The target is a DUF4440 domain-containing protein from a Nitrososphaeria archaeon, and the sequence used may represent a single domain of it.

Target sequence: MRLWRRSRGGSLRETLGWSARWSSLKTSDRRGGGLGGGSEEREALEAILDVYEAMRAKDSERLISRHVKSGYSLFNDAPPYELLQDEDALRLKLSLMSQVQDLSYSVKEQGVEVLGDVAIVLYELEMSGLLVYQYRFEGSRWIRSARCTAVLKKEEGVWRIAHEHFSAPYPTRSST

The binding site combines a helical surface that includes Asp88, Arg91, Leu92 and Leu96 with strand residues, among them Leu131 and Ser140 to Ile143. Loops contribute Pro79 to Tyr81, Arg136, Phe137 and Arg173. The starting design is a 76-residue minibinder with three helices, the second of which makes most of the contacts.

Starting sequence: RVRVELDDDDLSVERLADALQRLSDAAGDLTDEEQRFRSAVAYSIIYAGAASDPDRKRRSLRAAAEEIREFQDFLQ

In silico complex, binder last:
């Protein structure tokens, strides 16, 4: 039942893009807060960035390791917009990771607040890649622009995502 | 334009993906707005494929089918 039994280290191939995004956060955002100071806010943001890097690198253990051991939930920015919980919520991310090739991402942090062992990370997400269904070679461009409120919990010294709410930054079709 | 027929009693991720691909192929170059719509439809199909609960999977497949029908109309 539980999904996080293995983990792997990250990829260094994206260091330039990672460094640029990190540098932008350092220069443009001084809103870090809470009792943990700058290092806790940085570590919470790192957990978010680690997810997208894991998706790009196809590292399922790394992806899973950044979510709470149980109780992860998600409101998605695409229909049917219902709450996904536990295994289904993680399976959506794993399915997206496996079906989008050449994934690129950009995270623009808007705020980090640490409240003891809980953190709130607000960010804007851009993702793109080549969508391939069941290894058909007629891939199409896939793009996603979203805003996220992420709630993280520190478990055993590790910041892990407990809940995410994604919304589109522009109107989309309503679900049926 | 190409039209697709989707039977709500015979839906699968493969049938939905095939329908979306057929509409995309027929449409050719998409506008930015059409590309975003297609991307959201594709994500809904992935959503349905990820569902493990049978009732949620059925609802999600039907929701994705409706998104495909809406995308088809949008391309008109």
């Amino acid at each position: 039942m539980r999904l996080w039994r293995r983990s792997r280290g990250g990829s260094l191939r994206e260091t330039l893009g990672w460094s640029a995004r990190w540098s932008s956060l350092k220069t443009s955002d001084r809103r870090g807060g809470g009792l943990g100071g700058g290092s806790e806010e940085r570590e919470a943001l790192e957990a978010i960035l680690d997810v997208y890097e894991a998706m790009r690198a196809k590292d399922s253990e790394r992806l899973i390791s950044r979510h709470v051991k149980s109780g992860y939930s998600l409101f998605n920015d695409a229909p049917p917009y219902e709450l996904l919980q536990d295994e289904d919520a993680l399976r959506l991310k794993l399915s997206l990771m496996s079906q989008v090739q050449d994934l690129s991402y950009s995270v623009k942090e808007q705020g980090v607040e640490v409240l003891g062992d809980v953190a709130i990370v607000l960010y804007e997400l851009e993702m793109s890649g080549l969508l391939v269904y069941q290894y058909r070679f007629e891939g199409s461009r896939w793009i996603r622009s979203a805003r996220c409120t992420a709630v993280l919990k520190k478990e055993e010294g590790v910041w892990r995502i407990a809940h995410e709410h994604f919304s589109a930054p522009y109107p989309t079709r309503s679900s049926t | 334009r190409v039209r697709v027929e989707l039977d709500d009693d015979d839906l699968s991720v493969e049938r939905l993906a095939d329908a979306l691909q057929r509409l995309s192929d027929a449409a050719g170059d998409l506008t930015d707005e059409e590309q975003r719509f297609r991307s959201a439809v594709a994500y809904s199909i992935i959503y349905a494929g990820a569902a493990s609960d049978p009732d949620r999977k059925r609802r999600s497949l039907r929701a994705a089918a409706e998104e495909i029908r809406e995308f088809q109309d949008f391309l008109q």

All structures and binding outcomes described here come from computation, not from measurement. Each variant makes one replacement in the binder and is compared with the working design, the best found up to that point.

Glu67Leu replaces an acidic residue in helix 3 that rests against target Pro79. Predicted binding is about the same. Leucine keeps the proline contact, and binder Ala63 now meets target Pro80, so a charge at position 67 seems unnecessary in this pose. The starting design remains the working design.

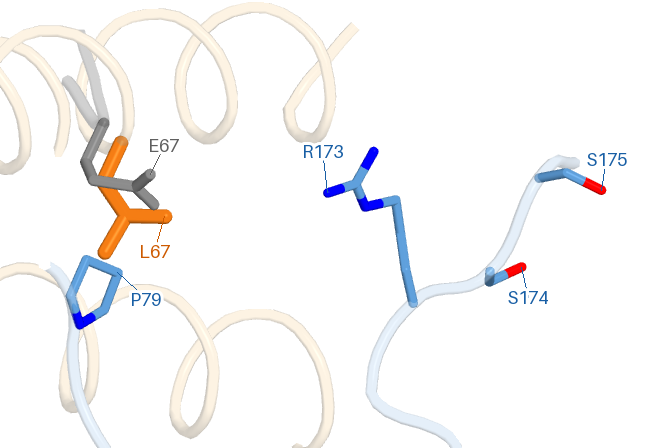
Glu67Leu near target Pro79 and Arg173, with the old side chain in gray, the new one in orange and target residues in blue. Each close-up shows one of several predicted models, with close polar atoms joined by dashes; the text counts only contacts that most of the models share.

Phe37Leu removes a helix 2 ring that lies against target Arg173. The variant is predicted to bind about as well as the working design and is not kept. Leucine only grazes target Thr172, which suggests that the ring's contact with the arginine contributes little.

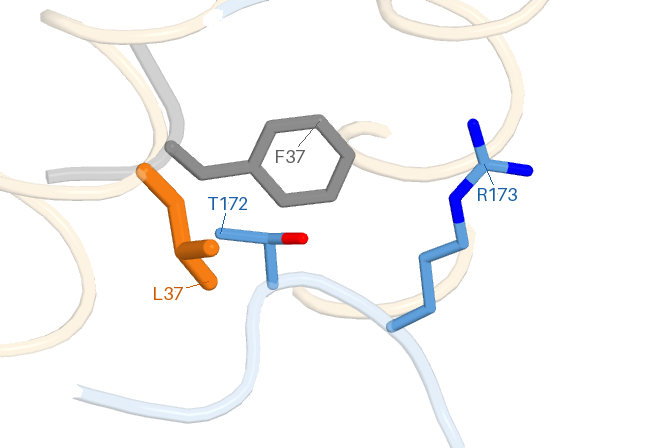
Phe37Leu beside target Thr172 and Arg173.

The next position along helix 2 holds an arginine that only brushes target Ser140 and Arg141. With Arg38Trp, the binder is predicted to bind more tightly. The indole settles against target Leu131, Phe137, Ser140 and Trp142, although binder Ala17 and Ser44 lose contacts elsewhere. A large aromatic group probably covers this mostly hydrophobic patch better than a flexible, charged chain can. This variant becomes the working design.

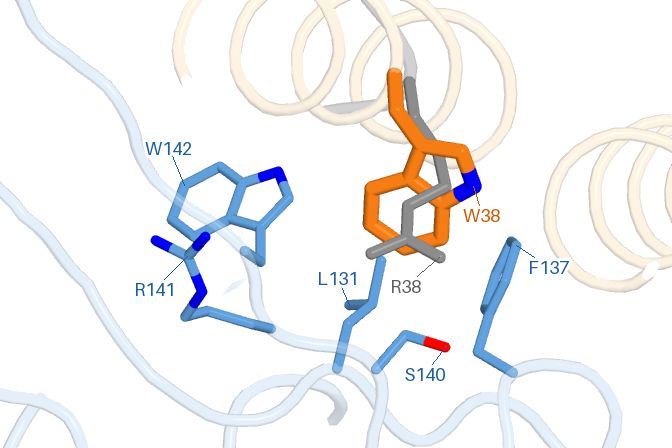
Arg38Trp with target Leu131, Phe137, Ser140, Arg141 and Trp142.

Glu33His alters a helix 2 residue in marginal contact with target Ser174. The prediction is essentially unchanged. Histidine touches target Thr172 and hydrogen-bonds to its backbone, but a polar contact at the rim may do little more than replace one with water. Glu33 stays.

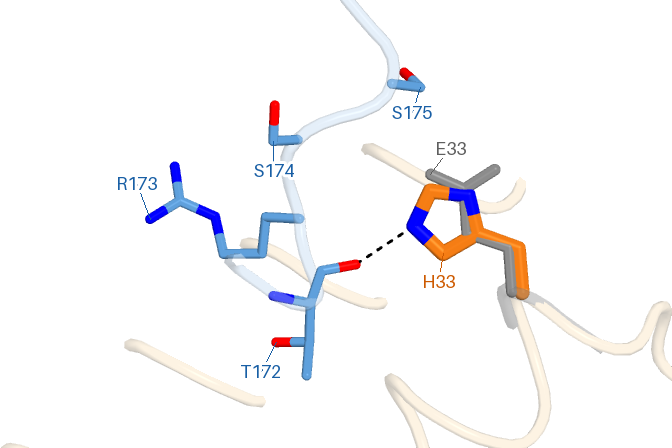
Glu33His near target Thr172, Arg173 and Ser174.

Ser39Phe enlarges a helix 2 residue that sits against target Trp142 and Ile143. The serine bonds to Trp142 through its own backbone and also hydrogen-bonds to the backbone of Ile143. This variant is predicted to bind far more weakly and is set aside. Phenylalanine retains only a contact with Trp142, both hydrogen bonds disappear, and binder Gln35 and Arg36 lose packing against the same strand. The ring is likely too bulky for so close an approach, and it has no hydroxyl to offer.

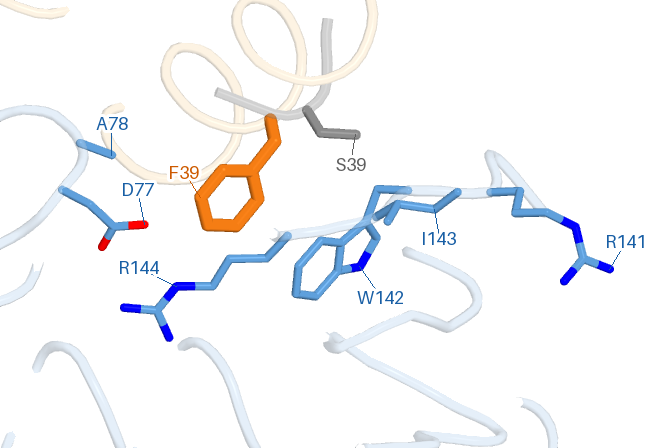
Ser39Phe beside target Arg141, Trp142, Ile143 and Arg144.

In helix 1, Asp18Glu lengthens a side chain that forms a salt bridge with target Arg136. There is no appreciable change in predicted binding. Glutamate makes no lasting contact with the target, so the bridge appears dispensable, as solvent-exposed ion pairs often are. The working design keeps Asp18.

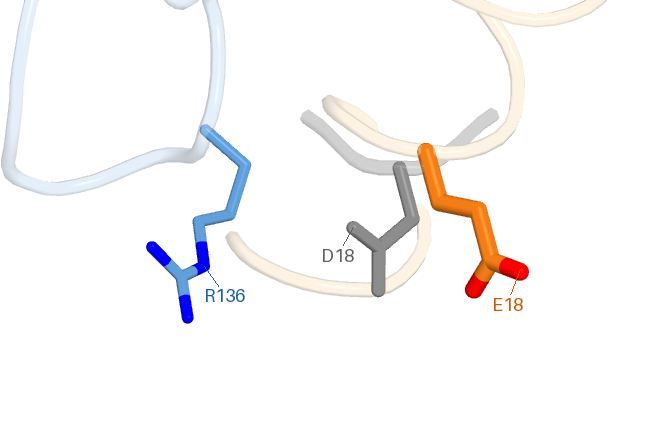
Asp18Glu and target Arg136.

Ser39Thr adds a methyl group to the serine that hydrogen-bonds with target Trp142 and Ile143. The binder is predicted to bind much worse, and the replacement is dropped. The variant cannot be placed reliably on the target, so its contacts are unknown. Together with the phenylalanine result, this suggests that a hydroxyl alone is not enough and that the position has almost no spare room.

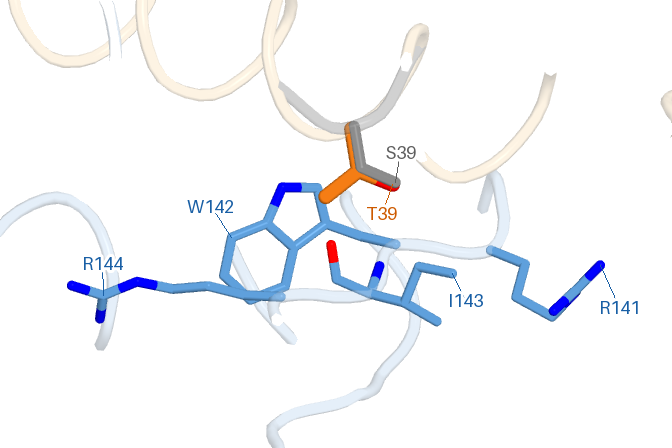
Ser39Thr laid onto the earlier design's pose, with target Arg141, Trp142, Ile143 and Arg144.

Arg56Tyr replaces a helix 3 residue that touches target Leu84 and pairs with target Asp88. The variant and the working design are predicted to bind similarly. Tyrosine lies against target Pro80, Glu82 and Leu84, while binder Arg36 gains a salt bridge to target Glu126. These contacts may offset the lost ion pair, and Arg56 is retained.

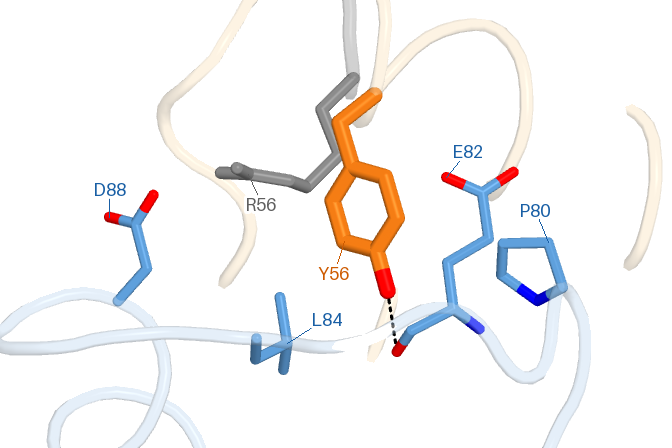
Arg56Tyr among target Pro80, Glu82, Leu84 and Asp88.

Tyr43Phe removes the hydroxyl from a central helix 2 residue that contacts target Asn76, Ala78, Leu92, Leu96, Trp142 and Arg144. Predicted binding holds steady. The phenyl ring lies along Leu92, Ser95 and Leu96 of the target helix, and binder Ile46 trades contacts with that helix for target Tyr133 and Phe137. The ring thus seems to matter more than the hydroxyl at this stage. The replacement is not adopted.

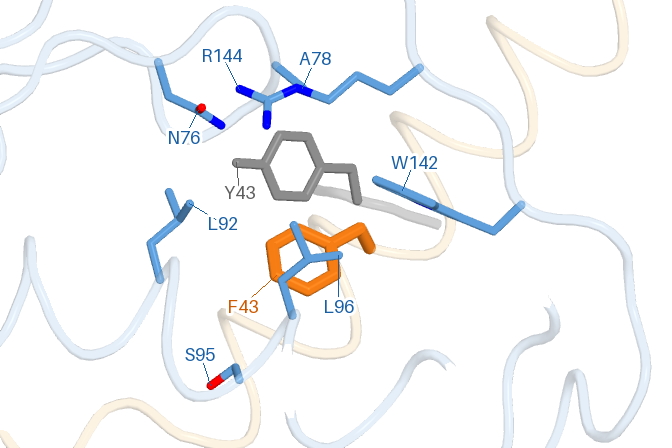
Tyr43Phe with target Ala78, Leu92, Ser95, Leu96 and Trp142.

Arg59Lys exchanges one basic residue for another in helix 3, where the arginine forms a salt bridge with target Glu82. The lysine variant is predicted to bind more weakly, so Arg59 stays. The bridge survives and hydrogen bonds appear elsewhere, but binder Gln35, Trp38 and Tyr43 each lose some packing. The cost may lie in that rearrangement, though the contacts do not settle the cause.

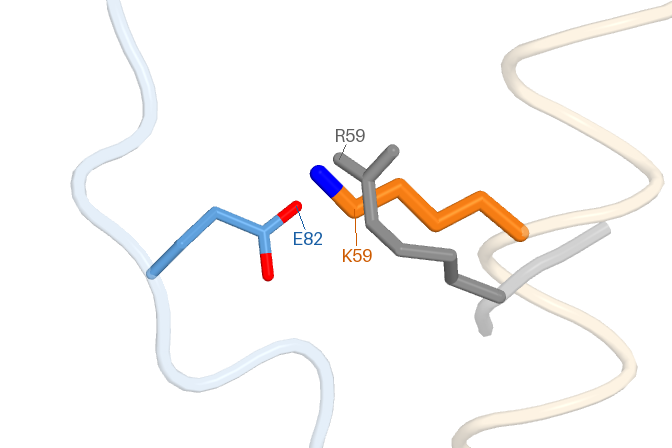
Arg59Lys and target Glu82.

Glu14Asp shortens a helix 1 residue that lightly touches target Tyr133 and Arg136. It is predicted to bind worse than the working design and is discarded. Aspartate still grazes Arg136, while binder Trp38 and Ile46 lose some hydrophobic contacts. The local change explains little, although aspartate's lower helix propensity could contribute.

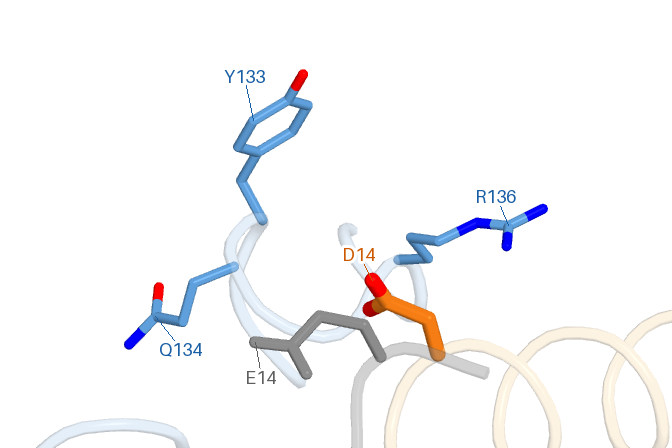
Glu14Asp near target Tyr133, Gln134 and Arg136.

Ala50Gly removes a helix 2 methyl group that touches target Arg91 and Leu92, at a residue whose backbone hydrogen-bonds to Arg91. The resulting binder is predicted to bind better. The backbone bond persists and the pose shifts. Binder Tyr43 leaves target Ala78 and Trp142, meets Ser95, and hydrogen-bonds to the backbone at Leu92 and Leu96, while binder Trp38 also loses touch with Trp142. Removing the methyl plausibly lets helix 2 seat more favorably against the target helix. The working design now carries both Trp38 and Gly50.

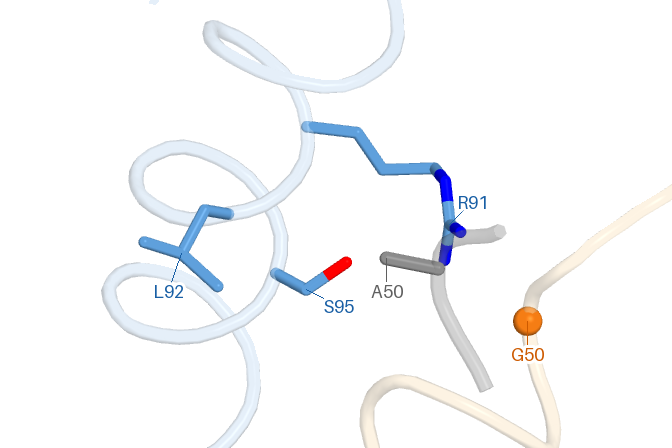
Ala50Gly beside target Arg91, Leu92 and Ser95.

Ser60Met places a longer, nonpolar side chain at a helix 3 position with no persistent target contact. Predicted binding is neither tighter nor weaker to any clear degree. Methionine reaches target Pro80, but losses elsewhere, including the hydrogen bond from binder Glu67 to target Tyr81, may cancel the gain. Ser60 is kept.

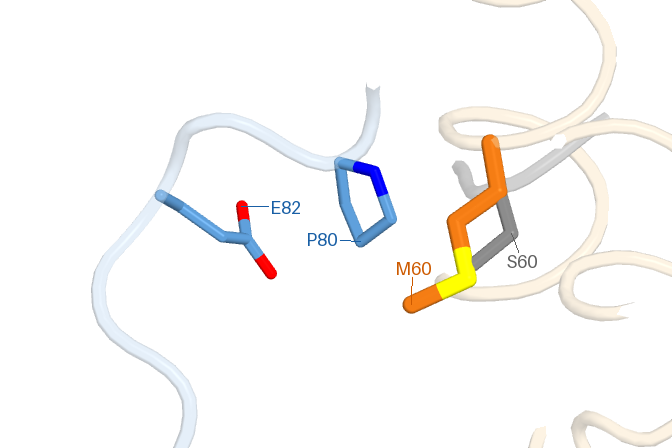
Ser60Met near target Pro80 and Glu82.

Ile46Phe introduces a ring into helix 2 where isoleucine contacts target Gln99, Leu131 and Phe137. This binder is predicted to bind more weakly and is not carried forward. Phenylalanine gains target Ser95 and Leu96 but gives up Phe137, as does binder Ala42. Binder Tyr43 also loses its contact with Ser95 and its bond to Leu96, so the larger side chain probably crowds its neighbor.

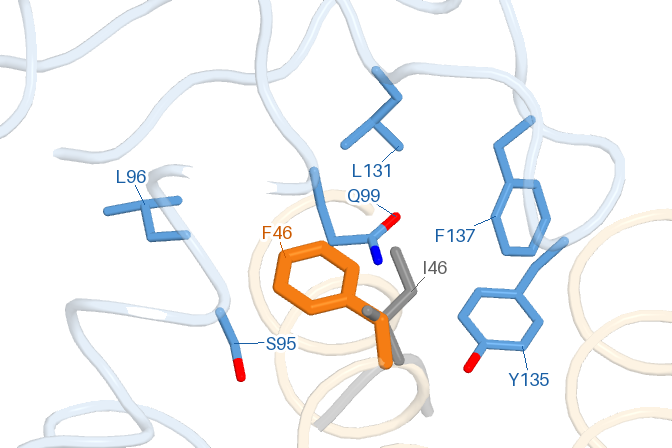
Ile46Phe among target Ser95, Leu96, Gln99, Leu131 and Phe137.

Gln35Asn shortens a helix 2 amide that hydrogen-bonds to the backbone of target Arg141 and rests on Ile143. The shorter version is predicted to bind worse. Asparagine keeps the Ile143 contact but loses the hydrogen bond, most likely because it cannot reach the strand's backbone. Gln35 remains in place.

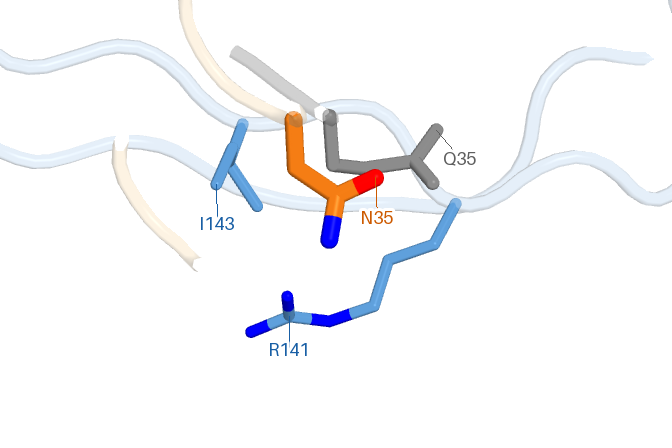
Gln35Asn with target Arg141 and Ile143.

Glu33Asp changes a residue that has no stable target contact in the current pose. The effect on predicted binding is negligible, and the working design is unchanged. Aspartate only skims target Pro171. As with histidine, the result is consistent with a peripheral, tolerant position.

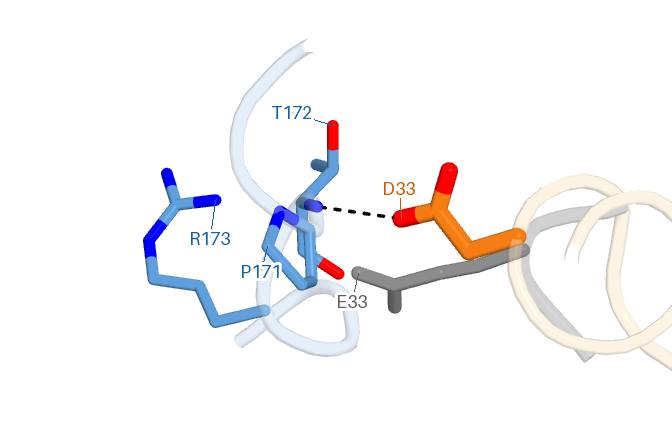
Glu33Asp near target Pro171, Thr172 and Arg173.

Glu67Asp shortens the helix 3 glutamate, which now touches target Pro79 and Tyr81 and hydrogen-bonds to the latter. The variant is predicted to bind far more weakly and is not kept. Aspartate retains only Pro79, and binder Tyr43 and Ile46 lose contacts as well. The missing Tyr81 bond is unlikely to be the whole explanation, since Ser60Met loses it without a net penalty and leucine is tolerated here in the starting design. A short, charged side chain may suit both this helix and the proline surface poorly.

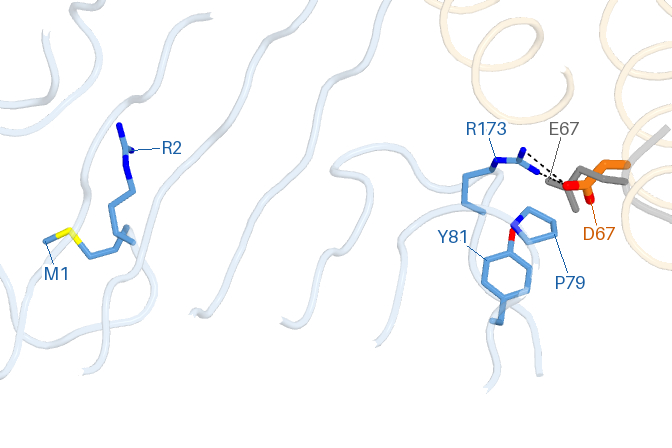
Glu67Asp with target Pro79, Tyr81 and Arg173.

Glu70Arg reverses the charge of a helix 3 residue that pairs with target Arg173 in the starting design but now has no regular contact. Predicted binding stays level. Arginine merely brushes target Thr172, suggesting that charge matters little at this edge, and Glu70 is retained.

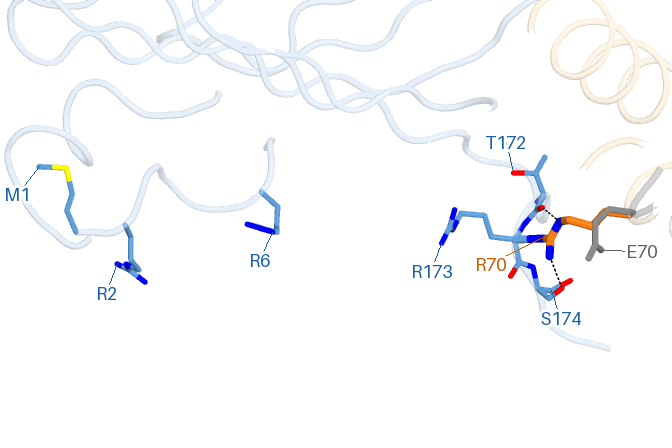
Glu70Arg near target Thr172, Arg173 and Ser174.

The best design overall carries Arg38Trp and Ala50Gly. It is predicted to bind far more tightly than the starting design, and its interface is modelled with confidence.

Final sequence: RVRVELDDDDLSVERLADALQRLSDAAGDLTDEEQRFWSAVAYSIIYAGGASDPDRKRRSLRAAAEEIREFQDFLQ

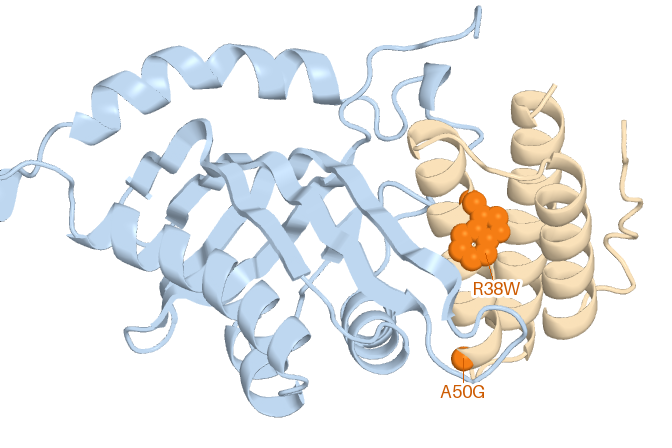
The final complex, with the target in pale blue, the binder in pale orange and the side chains that differ from the start as orange spheres.

The predictions favor a binder whose second helix fits closely across the target's strand and helix. On the strand side, they favor tryptophan at binder position 38 over target Leu131 and Phe137, a small serine at 39 against Trp142 and Ile143, and a glutamine at 35 long enough to reach the Arg141 backbone. Toward the target helix, they favor an aromatic ring at 43, isoleucine over phenylalanine at 46, and glycine at 50. Binder Tyr47 also contacts target Pro80, Arg91 and Leu92, though its role is untested.

Outside helix 2, the predictions prefer glutamate to aspartate at binder positions 14 and 67, and arginine to lysine at 59, for less certain reasons. The replacements tried at 18, 33, 37, 56, 60 and 70 make little difference, even when they add contacts. The changes to avoid most are added bulk at Ser39, even a single methyl group, and shortening Glu67 to aspartate.